# Minibinder edits against a Micrococcaceae response regulator

The target was a response regulator transcription factor from Micrococcaceae, or possibly one domain of it. The site was a largely helical surface, with hydrophobic side chains bordered by polar and charged ones.

Target sequence: MTRNPVRPRGLKAGGVYVLDDQEVVRRGLHHLIVSAGLVVAGESGSAREASRRIPALRPVMAVLDDDLPDGSGVDVCRAVAAADPPIRCILMTGDDDESVLIESVLAGAWGCLSKLDDSGEQLSLVRRVLAGQTAYSSRFLPGLLGQVSGELTVRRRRSCVCRTGKPPSPSVWPEV

Starting binder, a three-helix design of 73 residues: SSSEEKRAIKAELAAILEEIIRLEEKGYENLSPEEKRRLDEYNRQAFELIRNGLFSDEEKDEAQRFAADRARQ

Backbone model:
């Protein structure tokens, strides 16, 4: 039996899946994706729906919000990481917290963009990932550098008690 | 020894991140073709250090559980 050709749904102008629970964000992503020369192959506001639909649609790229009512885009990225042919996941967040970047890299993402970037920066990142590069928003870089450099110099006390007594958010970095 | 290895990897990552920051401050559109190639190489090296050099398989599993717990809040 001859091997069937590569499926056309993922080969045309390049299909992209969009995952964000806010309609205004999804509309902005449509314009971004079209500006990159791609098409929106599907969209949803549900992490569970995306985990089911992305493997079935076989997009070339998925743009995934990190925070959804029913889960995380990082978990969706991880769930589709074994796809063949590969799906290039880009995580998107409204936070500049470098933890989303770290979790994205560990989940197999190709990029991590910030909702706070201007559209030109976001378009550049999408194009770089489409070209086979790994890329992330420069907004994450100062925080990431600070974390890495701080852990190199002195073993810090884990508790960083603020004046109100609230503990800081836990770090995802392994302890030294 | 494992602690020393991670410290060396973090130092390498910090140096690479400083180079990435310097290039990104110019703006990607303002980079020469050579600078764009260098930025791409630095980004790949940084991702490799994070993914395969800095975290053990056990630590990757712990980071995934931590992220999942946060998402449930």
């Amino acid at each position: 039996m001859t091997r069937n050709p590569v499926r056309p749904r993922g080969l045309k102008a390049g299909g992209v899946y969009v995952l964000d629970d806010q309609e205004v964000v999804r509309r902005g992503l449509h314009h971004l994706i079209v500006s990159a020369g791609l098409v929106v192959a599907g969209e949803s506001g549900s992490a569970r729906e995306a985990s089911r639909r992305i493997p079935a649609l076989r997009p070339v790229m998925a743009v995934l919000d990190d925070d959804l009512p029913d889960g995380s885009g990082v978990d969706v990225c991880r769930a589709v990481a074994a796809a063949d042919p590969p799906i290039r996941c880009i995580l998107m967040t409204g936070d500049d917290d470098e933890s989303v970047l770290i979790e994205s890299v560990l989940a197999g993402a190709w990029g991590c963009l910030s909702k706070l970037d201007d559209s030109g920066e976001q378009l550049s990142l999408v194009r770089r990932v489409l070209a086979g590069q790994t890329a992330y928003s420069s907004r994450f870089l100062p925080g990431l550098l600070g974390q890495v450099s701080g852990e190199l110099t002195v073993r810090r006390r884990r508790s960083c008690v603020c004046r109100t007594g609230k503990p800081p958010s836990p770090s995802v970095w392994p302890e030294v | 020894s494992s602690s020393e290895e991670k410290r060396a990897i973090k130092a390498e990552l910090a140096a690479i991140l400083e180079e990435i920051i310097r290039l990104e401050e110019k703006g990607y559109e303002n980079l020469s073709p050579e600078e764009k190639r260098r930025l791409d190489e630095y980004n790949r090296q940084a991702f490799e250090l994070i993914r395969n050099g800095l975290f053990s398989d056990e630590e990757k599993d712990e980071a995934q559980r931590f992220a999942a717990d946060r998402a449930r809040q």

All structures, and all verdicts on whether an edit strengthened, weakened or maintained binding, came from computation rather than measurement. Each variant was built on and compared with the incumbent, the best design up to that point.

## Helix 1 and the target's leucines

L17Q with E18P gave a large predicted loss. In helix 1, binder Leu17 had rested on target Leu144 and Leu145, and binder Glu18 on Leu145. The variant had no reliable pose, but a polar amide among leucines and a helix-breaking proline were both plausible causes.

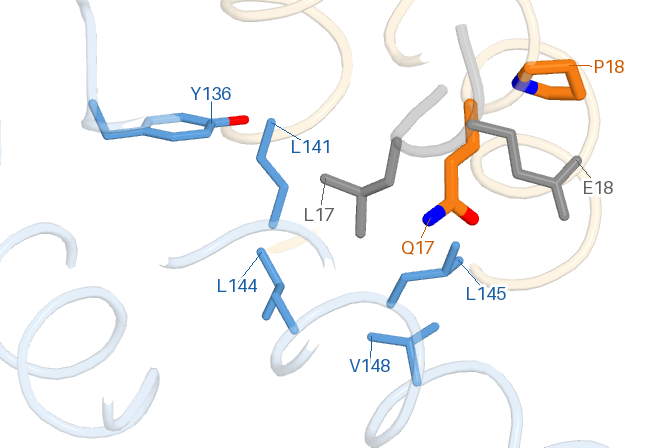
L17Q and E18P overlaid on the earlier pose near target Leu141, Leu144 and Leu145, with old side chains gray, new ones orange and target residues blue. Throughout, dashed lines are the polar contacts of just the one model drawn; the text follows the consensus of the predictions, so the two can differ.

L17A, L54I and F66I also underperformed badly in silico, and no binding mode could be trusted. Alanine may have been too short to reach the target leucines. However, the other edits altered loop residue Leu54, which had met target Trp173, and helix 3 residue Phe66, which had met target Pro170 and Val172.

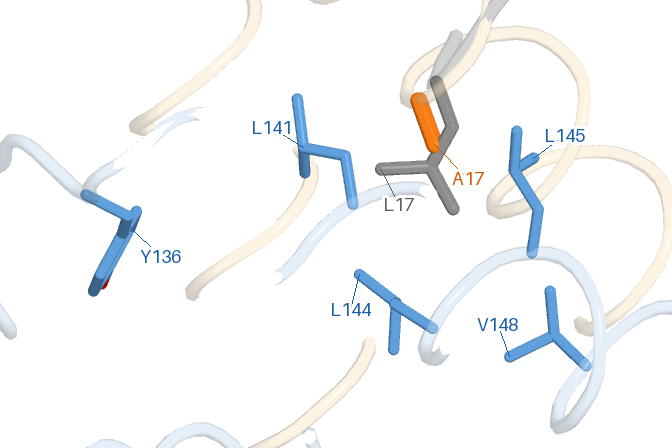
L17A beside target Leu141, Leu144 and Leu145.

## The central hydrophobic surface

A14Q, A46S and A63F produced a predicted gain. Each replaced an alanine that had only grazed the target. Binder Gln14 in helix 1 lay against target Leu145, Ser46 in helix 2 hydrogen-bonded to target Tyr136, and Phe63 in helix 3 covered target Ile102, Glu103 and Leu106. The larger side chains probably filled unused space, and all three were carried forward.

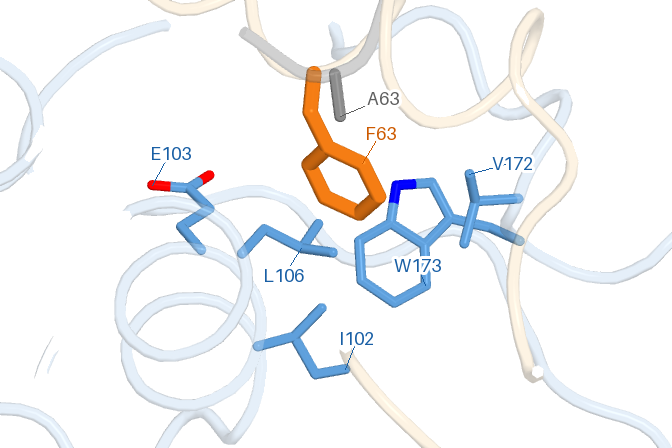
A63F with target Ile102, Glu103 and Leu106.

R44N, F47I and A67I were expected to hurt and were dropped. In helix 2, binder Ile47 kept the phenylalanine's contacts with target Val105, Thr134 and Tyr136 but lost Leu101 and Trp110. Binder Asn44 gained a hydrogen bond to target Thr134, while Ile67 in helix 3 met target Glu103. This exchange did not reveal which edit was costly.

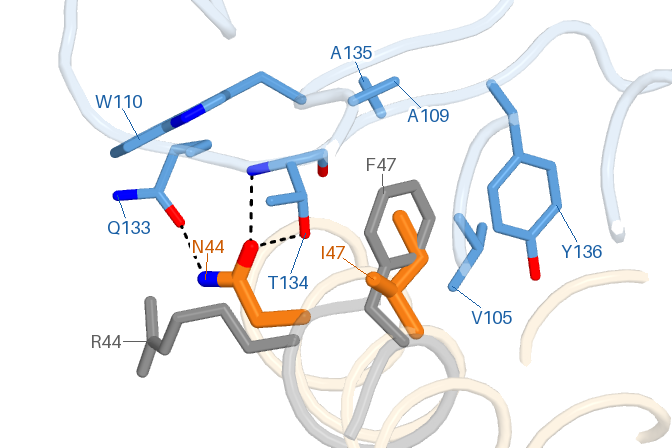
F47I and R44N near target Val105, Trp110, Thr134 and Tyr136.

K10E, L17I and F63Y left predicted binding about level, so the incumbent stayed. Binder Ile17 kept both leucine contacts and added target Leu141, Tyr63 covered the same residues as phenylalanine, and Glu10 in helix 1 settled against target Val148. Conserving hydrophobic bulk at 17 and a ring at 63 apparently sufficed.

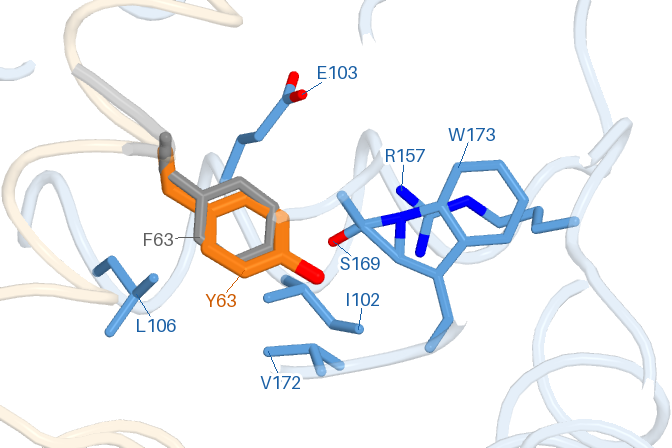
F63Y with target Ile102, Glu103 and Leu106.

## Helix 2 and the adjoining loop

D40H with R51Y brought a large predicted loss, leaving the pose uncertain. Binder Asp40 had touched target Gln133, while binder Arg51 had hydrogen-bonded to the backbone of target Val105 and Ala109. Tyrosine could hardly mimic arginine's flexible hydrogen-bond donor, a possible cause that could not be separated from the histidine.

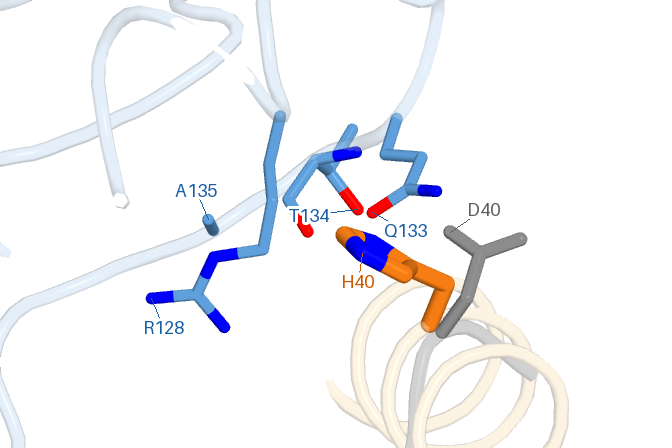
D40H overlaid on the earlier pose near target Arg128, Gln133 and Thr134.

S46N with F55A was expected to hurt severely. Binder Asn46 preserved the hydrogen bond to target Tyr136, but loop residue Ala55 lost the phenylalanine's packing on target Ile102 and scarcely reached Leu106. The binder shifted, and its Lys60 and Phe63 also shed contacts, suggesting that the loop's ring had helped seat it.

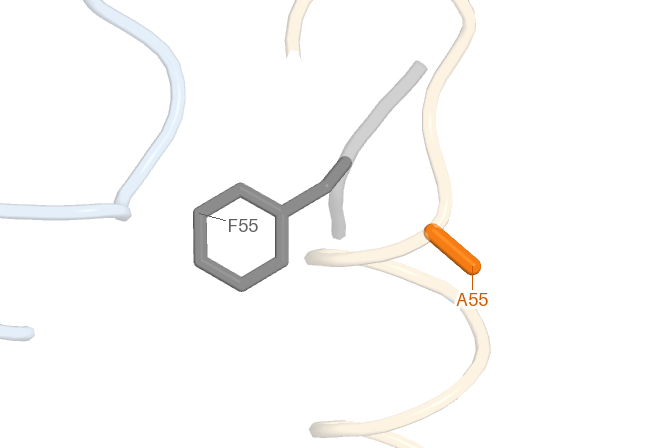
F55A, with the old binder overlaid on the new pose and no target residue near enough to draw.

## The rim and core of the site

L13T with F66R outperformed the incumbent in silico. Binder Thr13 in helix 1 retained the leucine's contact with target Val148. Binder Phe66 had by then only brushed target Glu103, whereas Arg66 hydrogen-bonded to target Ser99, and binder Ile50 extended onto target Ile102 and Leu106. Arginine plausibly suited this polar, acidic rim better than an underused ring. Both edits were kept, their separate effects unresolved.

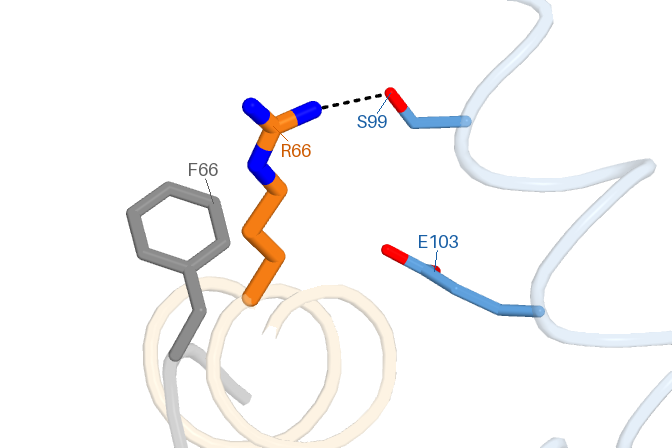
F66R near target Ser99 and Glu103, with the old binder overlaid on the new pose.

I21E, F47A and Q64R led to a large predicted loss. In helix 1, binder Ile21 had packed against target Leu141, but glutamate found no lasting partner. Binder Ala47 packed only on target Tyr136, and Arg64 in helix 3 placed its positive charge near target Arg78. The pose moved, and helix 1 lost contacts with target Leu144, Val148 and Arg128, perhaps because a charge fitted poorly beside the leucines.

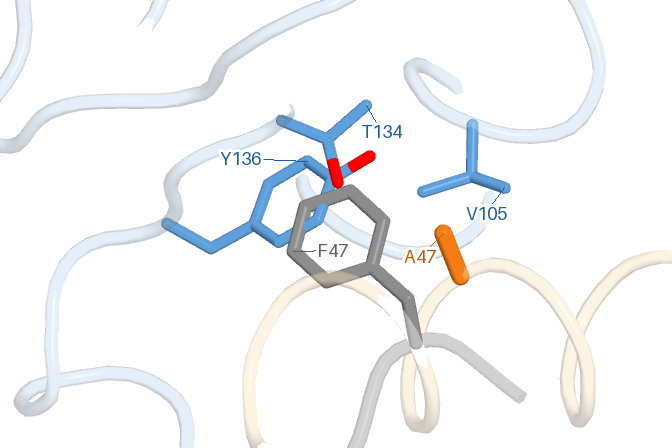
F47A near target Val105, Thr134 and Tyr136, with the old binder overlaid on the new pose.

L39K, R44A and I50V, all in helix 2, were predicted to be neutral and were not adopted. Binder positions 39 and 44 were marginal before and after. Binder Val50 held target Val105 and Leu144 but released Ile102 and Leu106, and binder Glu24 traded its salt bridge with target Arg128 for a hydrogen bond to Ser138. A smaller hydrophobe at 50 thus seemed tolerable.

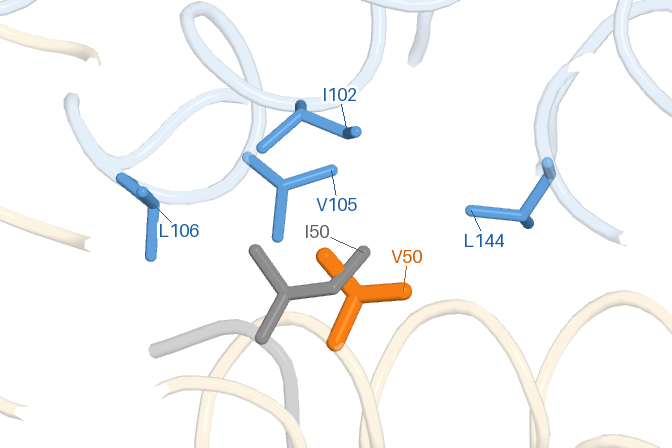
I50V among target Ile102, Val105, Leu106 and Leu144.

## Contacts across the three helices

Q14A with F63A underperformed in silico. Binder Ala14 barely reached target Leu145. Binder Ala63 kept target Ile102 but gave up Ser99, Glu103 and Leu106, and the salt bridge from binder Arg70 to Glu103 disappeared. Reduced coverage probably accounted for the loss, though either edit might have contributed.

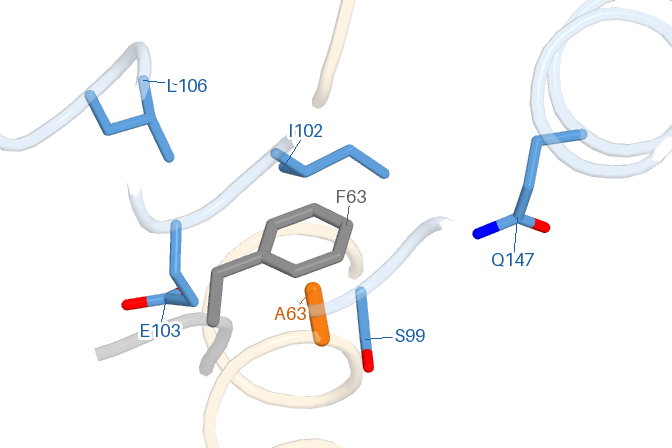
F63A with target Ser99, Ile102, Glu103 and Leu106.

Q14A, F47A and D69G made little predicted difference, and the incumbent stood. Binder Ala14 again loosened from target Leu145, and position 69 in helix 3 had no steady contact either way. Binder Ala47 surrendered the ring's broad packing, including target Trp110, and binder Ser46 lost its hydrogen bond. New contacts from binder Asn43 to target Thr134 may have compensated. Phe47 was therefore dispensable here, which cast suspicion on the edits that had accompanied its earlier replacements.

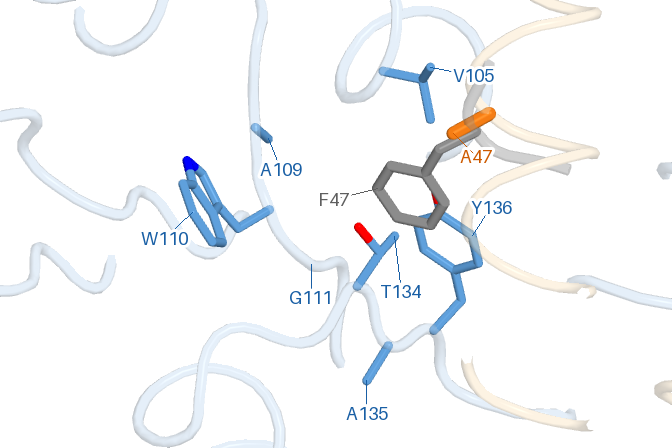
F47A near target Val105, Trp110, Thr134 and Tyr136.

Q14A, D40N and D61A likewise matched the incumbent in silico without displacing it. Binder Asn40 touched target Gln133 as aspartate had, and position 61 in helix 3 stayed clear of the target. Binder Ala14 again made only glancing contact at no evident cost, pointing to F63A as the likelier cause when those two were paired.

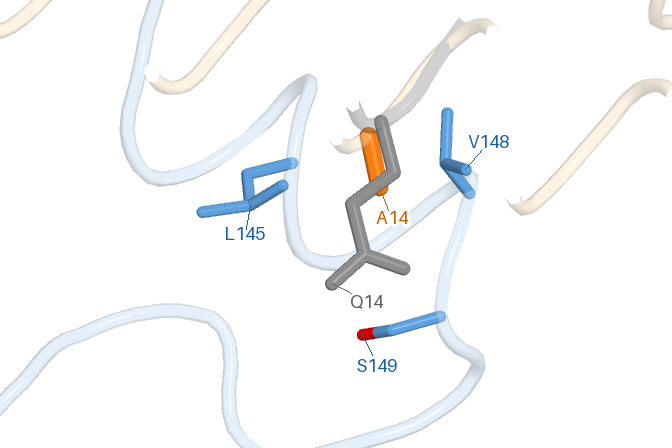
Q14A beside target Leu145, Val148 and Ser149.

D40N with Q64R was expected neither to help nor to hurt, and was set aside. Binder Asn40 kept target Gln133. Binder Arg64 stayed near target Arg78, as glutamine had, but a salt bridge to target Glu103 possibly offset the repulsion. With both Q64R and F47A tolerated in other combinations, I21E became the main suspect in their shared loss.

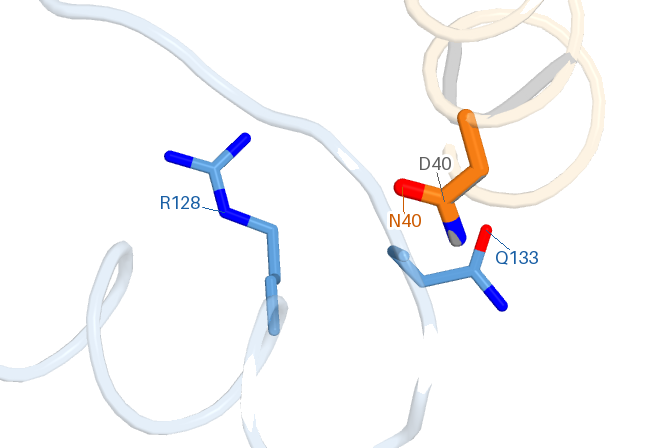
D40N near target Arg128 and Gln133.

F63A with R66N gave a predicted loss. Binder Ala63 merely skimmed target Ile102 and Glu103, and the shorter Asn66 did not reproduce arginine's hydrogen bond to target Ser99. Both variants that removed the ring at 63 had thus fared worse, although neither isolated it.

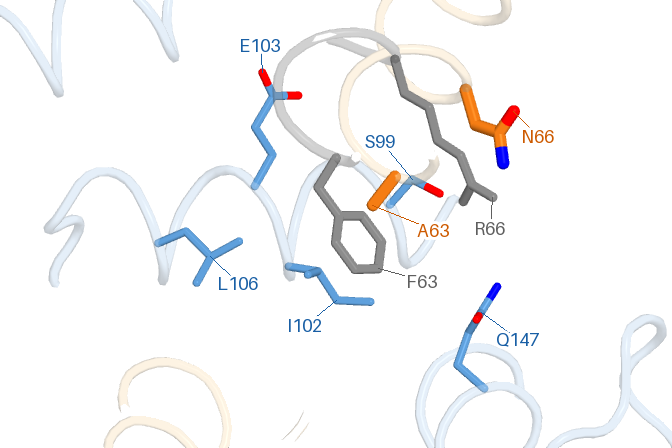
F63A and R66N near target Ser99, Ile102, Glu103 and Leu106.

## The whole interface

The best design carried L13T, A14Q, A46S, A63F and F66R. It outperformed the starting binder in silico, with a confidently modelled interface.

Final sequence: SSSEEKRAIKAETQAILEEIIRLEEKGYENLSPEEKRRLDEYNRQSFELIRNGLFSDEEKDEFQRRAADRARQ

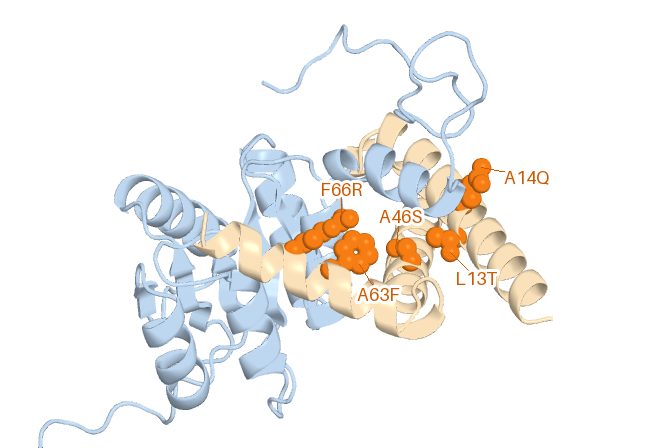
The final complex, with the target pale blue, the binder pale orange and side chains differing from the start as orange spheres.

The predictions favored hydrophobic coverage of two target patches, although every inference rested on combined edits. Target Leu141, Leu144 and Leu145 suited leucine or isoleucine at binder position 17 and isoleucine at 21. Target Ile102, Val105 and Leu106 suited an aliphatic side chain at binder position 50, phenylalanine at 55, and phenylalanine or tyrosine at 63. Around these patches, the favored design used binder Arg51 to engage the target backbone and Arg66 to reach target Ser99.

Binder positions 14 and 47 could accept alanine, and 40 asparagine, so extensive contact did not always imply importance. The changes to avoid were those associated with predicted losses: a small or polar residue at 17, proline in helix 1, charge at 21, replacement of Arg51 by tyrosine, and removal of the rings at 55 or 63.